Client: The target is ribosome maturation factor RimM from Chloroflexota: MTPKPADDQVVVGVVTGAFGLNGDVKVELHTPYPERFSPGNQLFLDGQPTIVERMRAERNHLVVKLDLIPDRDKAESLGGHLLTIPEEKLNPLPDDQFYHFELLEMSVYSDDEILLGAISEIITTPGNDVYVVQKAGFRDLLLPALASVVLDVDVTRKRMTVRLLEGLEQLEATISKRKRRAERRRANIAKATSVSETDTAQPN

The starting minibinder is: SSIREALWLFLDGKGRELFPELDRAANAYIQALEQGASEEVIEEAKQNLKKWHRIFKARLAEIQRQKNRRLGLPPQ

Predicted complex (target, then binder):
């Protein structure tokens, strides 16, 4: 019978059994953010704080060593027990867990120092992550997390520097498209009304 | 990475079918950028990637709801 979490706690995993002889436990994830189980993070087991010492995917199991669980006998007693975090910790974790959560809201600049927007979302894939970068008045910019694209990440300044691939520059031109439409409209009106078309229709 | 392997363990059967589709959509988008494809091709690949991401996120939310129901917990 699974204990219910305290009111301020959110379930992130369920212990399903022991793994090995040294107190490692198998865990069923209850969060789409497995980063919460990275070494060094604090979780709660039956209301008691515990530190993750190691985490691995082994065959079909997530295997976690928690400092509160010294051996297999203790681990075997914990089937069905809940691993939780405080509700106020649903946001990004401490310094050593900065991948997804610390990247959110980070300002993104081109390598020639043009502000492209801020990371609003991260698309996790089996291969490469893709950062969704948003700037008011512009189309979403989707940046692959490739070494050829992401040149620098400064967590302290909350800045990322990227190299724009060809085609990404075109996607930033949303305002230019509207401007080009407005220019076409003005040119069409000028052709319909008079000769002054040549003075106003010079492209730049 | 061990994070992506752990995410795989979170997924149910449908989630595991969707995850490779998301990967293919992301790779198609990346390939279109690297090849300097036309603006229309890149935009189509971008919108397709966003579509699969939306579908995948909806599946993640459903998996979490199902797991919570098995424990008798309210939705998170």
């Amino acid at each position: 019978m699974t204990p219910k979490p305290a009111d301020d706690q959110v379930v992130v995993g369920v212990v399903t059994g022991a793994f090995g002889l040294n107190g490692d436990v198998k865990v069923e994830l209850h969060t789409p953010y497995p980063e919460r189980f990275s070494p060094g993070n604090q979780l709660f087991l039956d209301g008691q704080p515990t530190i993750v010492e190691r985490m691995r995917a082994e065959r079909n199991h997530l295997v976690v060593k928690l400092d509160l669980i010294p051996d297999r006998d203790k681990a075997e007693s914990l089937g069905g027990h809940l691993l939780t975090i405080p509700e106020e910790k649903l946001n990004p974790l401490p310094d050593d867990q900065f991948y997804h959560f610390e990247l959110l809201e980070m300002s993104v600049y081109s390598d020639d120092e043009i502000l492209l927007g801020a990371i609003s979302e991260i698309i996790t894939t089996p291969g490469n992550d893709v950062y969704v970068v948003q700037k008011a008045g512009f189309r979403d910019l989707l940046l692959p997390a490739l070494a050829s694209v992401v040149l620098d990440v400064d967590v302290t300044r909350k800045r990322m520097t990227v190299r724009l691939l060809e085609g990404l520059e075109q996607l930033e031109a949303t305002i230019s498209k509207r401007k080009r439409r407005a220019e076409r409209r003005r040119a069409n009106i000028a052709k319909a009304t008079s000769v002054s078309e040549t003075d106003t229709a010079q492209p730049n | 990475s061990s994070i992506r392997e752990a995410l795989w363990l979170f997924l149910d059967g449908k989630g595991r079918e969707l995850f490779p589709e998301l990967d293919r959509a992301a790779n198609a988008y990346i390939q279109a950028l690297e090849q300097g494809a036309s603006e229309e091709v890149i935009e189509e690949a971008k919108q397709n990637l966003k579509k699969w991401h939306r579908i995948f996120k909806a599946r993640l939310a459903e998996i979490q709801r199902q797991k919570n129901r098995r424990l008798g917990l309210p939705p998170q």

Consultant: All structures and binding outcomes here are computed rather than measured.

Client: What does R4D+L49I+N68S do? Binder R4 hydrogen-bonds to the target's T125 and G127 backbone and pairs with D129; L49 meets target I123, V130 and L142; N68 grazes target H30.

Consultant: Predicted affinity is about unchanged, so the starting design remains the current lead. D4 loses those bonds, I49 keeps only I123, and S68 makes no contact. New hydrogen bonds from binder H53 and Q76 may compensate.

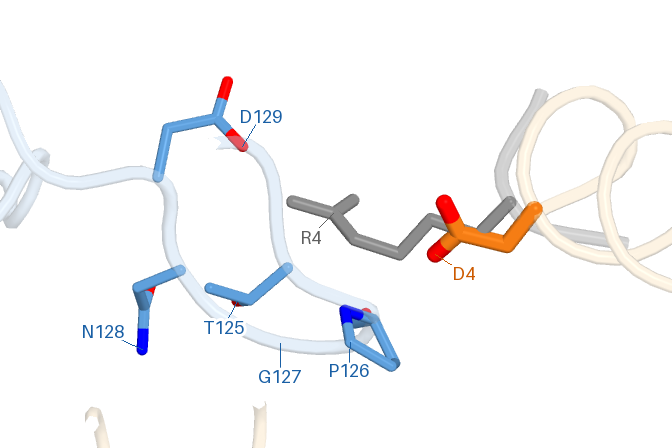
R4D beside target T125 to D129, with the old side chain gray, the new one orange and target residues blue. Throughout, dashed lines are the polar contacts of just the one model drawn; some don't hold up in repeat predictions, and the text doesn't count them.

Client: And L9Q+F10S+A26D? L9 lies against target A57 and N60 to L62, F10 covers target L29 to P32, and A26 brushes target T125 and V130.

Consultant: This mutant is predicted to weaken binding sharply, with no reliable pose. Losing F10's broad ring or burying a charge at 26 could be responsible.

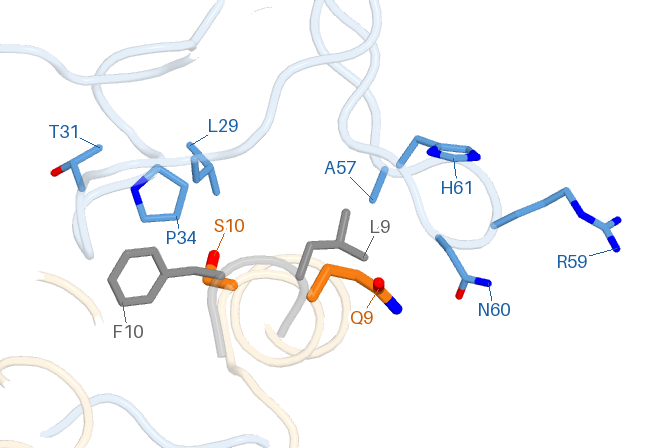
F10S and L9Q overlaid on the earlier pose, near target L29, T31, A57 and N60.

Client: What about A6L+L33F+L49R? A6 touches target P34, L33 touches target P144 and L168, and L49 occupies the target's I123 patch.

Consultant: Predicted affinity falls steeply, and placement is uncertain. Arginine probably suits that hydrophobic patch poorly, though the other mutations could cause crowding.

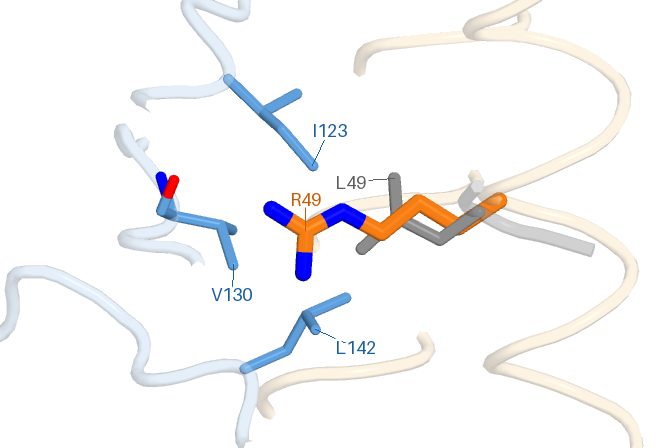
L49R overlaid on the earlier pose, by target I123, V130 and L142.

Client: L9G+E43K+L49Y changes L9 and L49 again, plus E43, which forms a salt bridge with target R139.

Consultant: Again predicted affinity falls greatly, without a dependable pose. Lysine could repel R139, glycine could loosen the first helix, and tyrosine may be too large where isoleucine is tolerated.

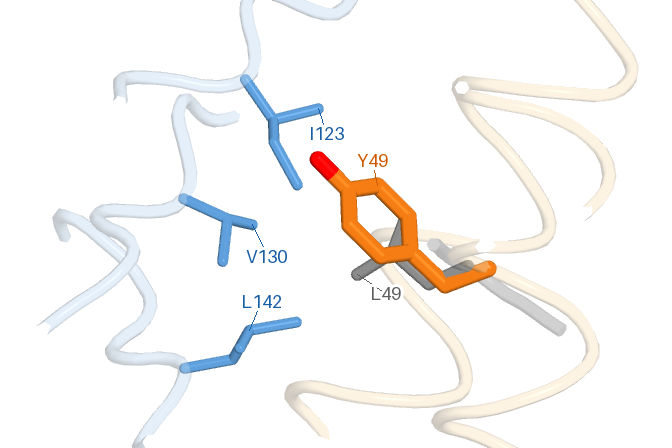
L49Y overlaid on the earlier pose, by target I123, V130 and L142.

Client: How does F19Y+Y29Q+I42W fare? F19 rests on target T125 and P126, Y29 contacts target L142 and bonds to its backbone, and I42 meets target G167.

Consultant: It is predicted to weaken binding. Y19 and Q29 keep their partners, while W42 leaves G167 and only skims target L141 and L142. Poorer packing at 29 or 42 is plausible.

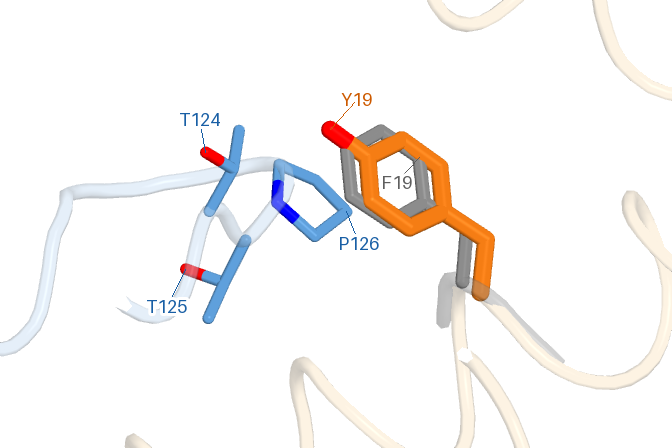
F19Y beside target T124, T125 and P126.

Client: And E5D+A26R+H53L? E5 grazes target A57, A26 sits near target T125 and V130, and H53 touches target E121 and I123.

Consultant: Predicted affinity falls sharply, leaving no trustworthy pose. Both charged replacements of A26 accompany large losses, suggesting a tight spot, but neither comes alone.

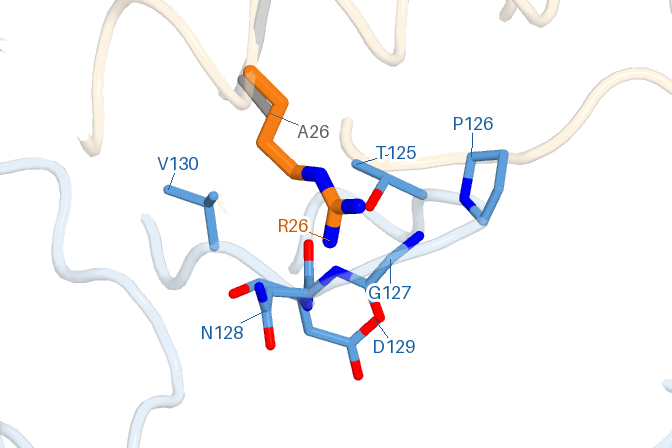
A26R overlaid on the earlier pose, by target T125 to V130.

Client: What about W8E+F19W+K46Y? W8 has no steady contact, F19 rests on target T125 and P126, and K46 touches target L142 and bonds to D140's backbone.

Consultant: Predicted affinity rises, and this becomes the current lead. W19 adds a hydrogen bond to target T124's backbone. Y46 keeps the D140 bond while reaching target R139 and L171. E8 stays off the interface. Larger rings that also donate hydrogen bonds likely help, although the credit cannot be divided.

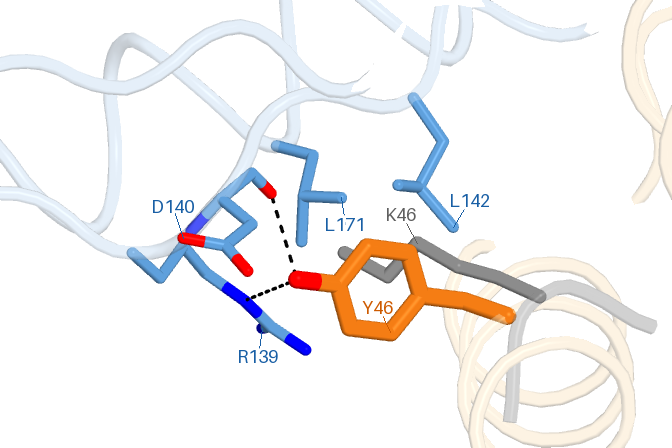
K46Y among target R139, D140, L142 and L171.

Client: Then A6F+L60Y+K67A? A6 touches target P34, L60 touches target P32, and K67 pairs with target E28 and bonds to L29's backbone.

Consultant: These mutations are predicted to weaken binding. The binder shifts, F6 meets target L29 and H30, and Y60 and A67 lose contact. Added bulk may displace the helices just as the lysine anchor disappears.

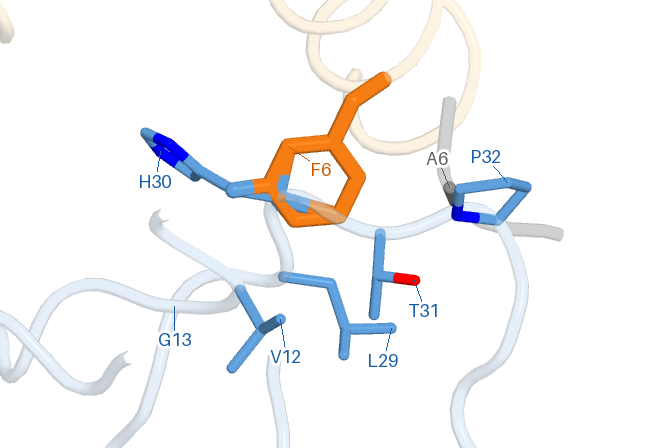
A6F near target L29 to P32, with the old binder overlaid on the new pose.

Client: And E5R+L7E+N68Q? In the current lead, E5 touches target A57, L7 touches target P34, and N68 hydrogen-bonds to target H30.

Consultant: Predicted affinity falls. All three lose contact, and the binder moves, taking its I3 off target P34 and E35. Replacing L7 with a charge may unsettle the first helix.

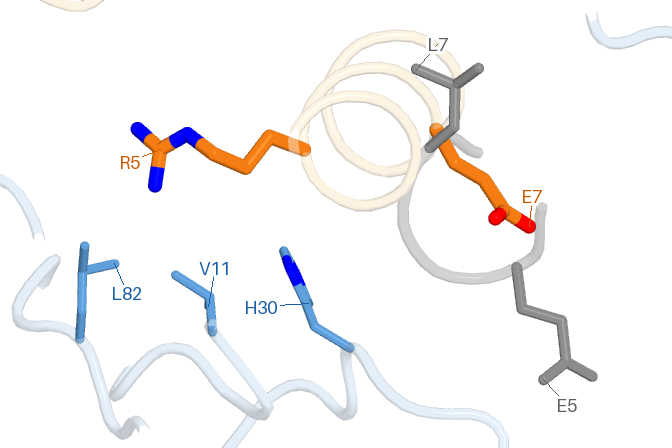
E5R and L7E near target V11, H30 and L82, with the old binder overlaid on the new pose.

Client: What happens with L33M+E39K+Q47M? L33 meets target P144, G167 and L168, E39 touches target Q170, and Q47 grazes target R139.

Consultant: Predicted affinity holds about steady, and the current lead stays. M33 keeps L168 and reaches target L165, K39 retains Q170, and M47 makes no contact. Flexible methionine seems to fit, and charge at 39 appears unimportant.

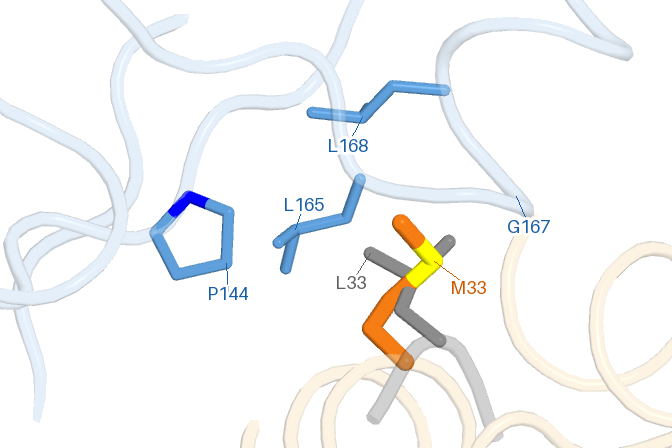
L33M beside target P144, L165, G167 and L168.

Client: And W19S+I30F+Q76I? W19 covers target T124 to P126, I30 meets target N128 and P144, and Q76 brushes target V11.

Consultant: The mutant is predicted to weaken binding greatly. F30 gains target V130, but S19 and I76 lose contact, and the shifted binder loses R4's bonds to target T125 and P126. Removing the large ring probably leaves that loop unsupported.

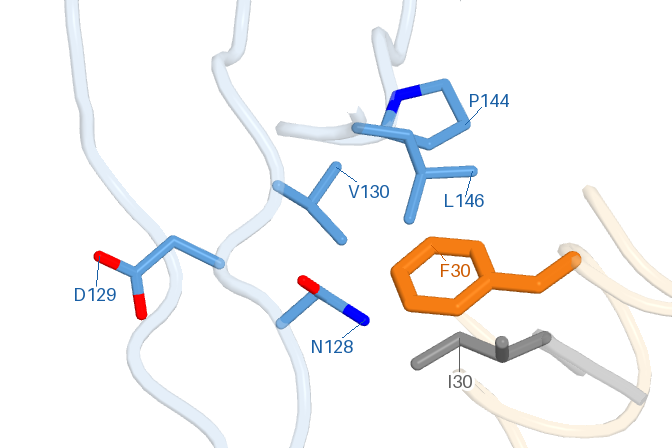
I30F beside target N128, V130, P144 and L146.

Client: What about L9N+E34L+E39M? L9 lies against target A57 and N60 to L62, E34 skims target L146 and L165, and E39 touches target Q170.

Consultant: This is predicted to strengthen binding and becomes the current lead. N9 trades its packing for a hydrogen bond to target E58's backbone, so leucine is not essential there. L34 settles against L146, and M39 adds target L171. Offering those leucines nonpolar partners instead of glutamates may explain the gain.

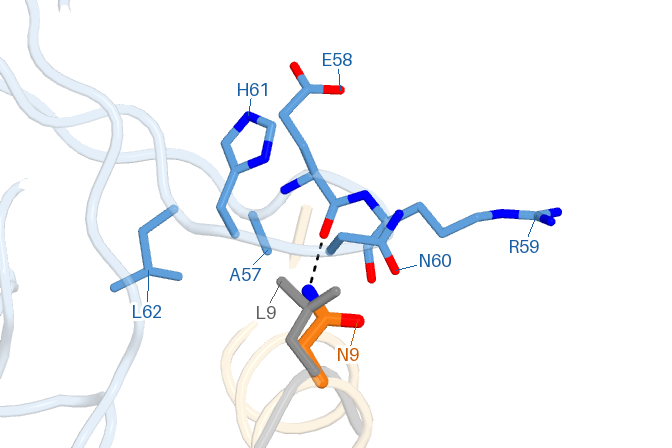
L9N beside target A57 to L62.

Client: And E5W+Y29I+K57H? E5 touches target A57, Y29 bonds to target L142's backbone, and K57 pairs with target E121.

Consultant: Predicted affinity falls steeply, and no pose is convincing. Isoleucine's side chain cannot hydrogen-bond, and histidine is shorter than lysine and mostly neutral, so two polar anchors may be lost.

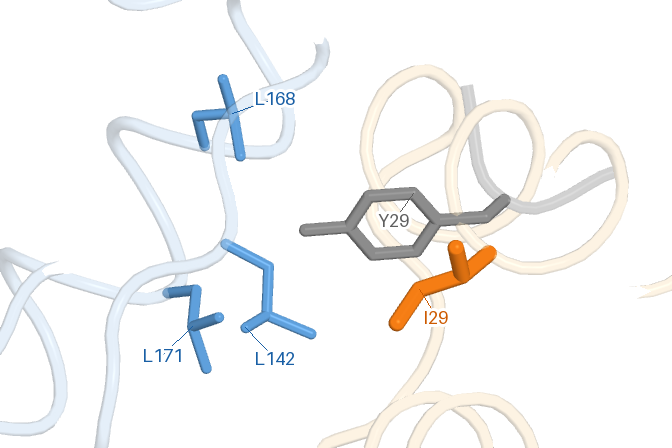
Y29I overlaid beside target L142, L168 and L171.

Client: How about E5P+L33V+M39A? E5 touches target A57, L33 meets target P144, G167 and L168, and M39 contacts target Q170 and L171.

Consultant: It is predicted to weaken binding. P5 keeps A57, but V33 loses P144 and A39 only grazes Q170. The shorter side chains probably leave gaps, and proline may disturb the helix.

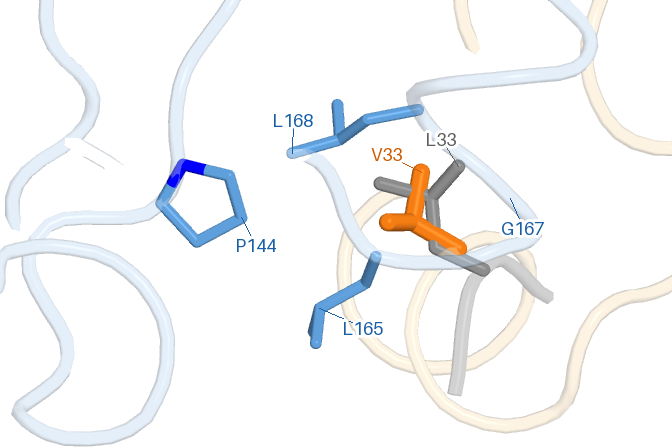
L33V beside target P144, L165, G167 and L168.

Client: And E5D+M39P+K67R? E5 and M39 have those same partners, while K67 engages target E28, L29 and H30.

Consultant: Predicted affinity falls here too. D5 and P39 retain only faint contact, and R67 keeps L29 and H30 but loses the E28 salt bridge. Preserving charge apparently does not preserve geometry.

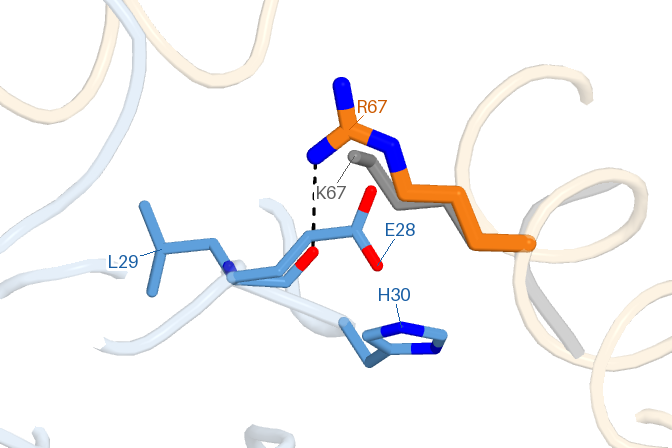
K67R beside target E28, L29 and H30.

Client: What about L22E+Y46F+L73N? L22 touches target I123 and T125, Y46 contacts target R139, D140 and L142, and L73 meets target P5 and V11.

Consultant: Together they are predicted to weaken binding sharply. The pose moves, E22 keeps only I123, and N73 loses contact. F46 still packs but cannot bond to D140's backbone. That missing hydroxyl and a charge beside I123 are both plausible costs.

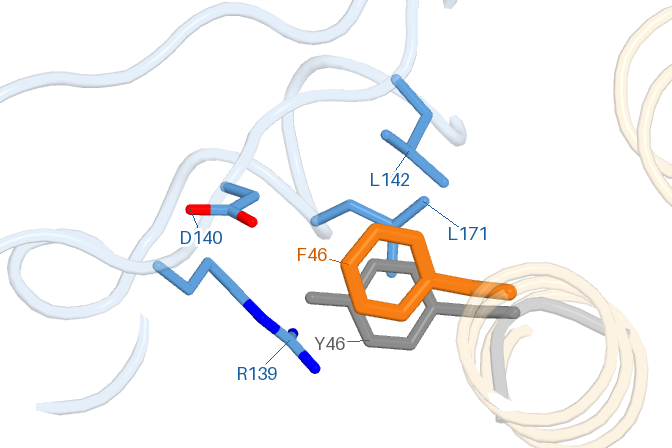
Y46F near target R139, D140, L142 and L171, with the old binder overlaid on the new pose.

Client: Which design is best overall, then?

Consultant: The one carrying W8E+L9N+F19W+E34L+E39M+K46Y, with predicted affinity far above the start: SSIREALENFLDGKGRELWPELDRAANAYIQALLQGASMEVIEEAYQNLKKWHRIFKARLAEIQRQKNRRLGLPPQ

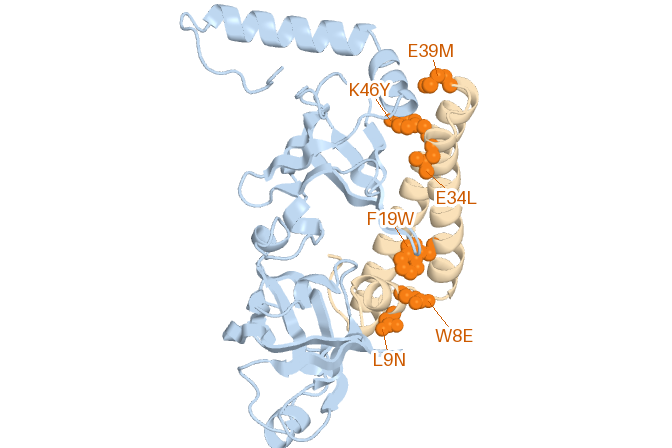
The final complex, with the target pale blue, the binder pale orange and changed side chains as orange spheres.

Client: What does this target want from a binder?

Consultant: The predictions favor large, hydrogen-bonding rings at binder positions 19 and 46, facing target T124 to P126 and R139 to L142. They favor nonpolar binder residues F10 over target L29 to P32, L22 and L49 around target I123, and L33, L34 and M39 against target P144, L146, L168 and L171.

The favored polar anchors are binder N9 and Y29 to target backbone, and binder E43, K57 and K67 to target R139, E121 and E28. The predictions argue against bulk at binder 6 and 49, charge at 22, 26 and 49, and shorter side chains at 19, 33 and 39. Since the mutations always come in groups, each preference remains an inference.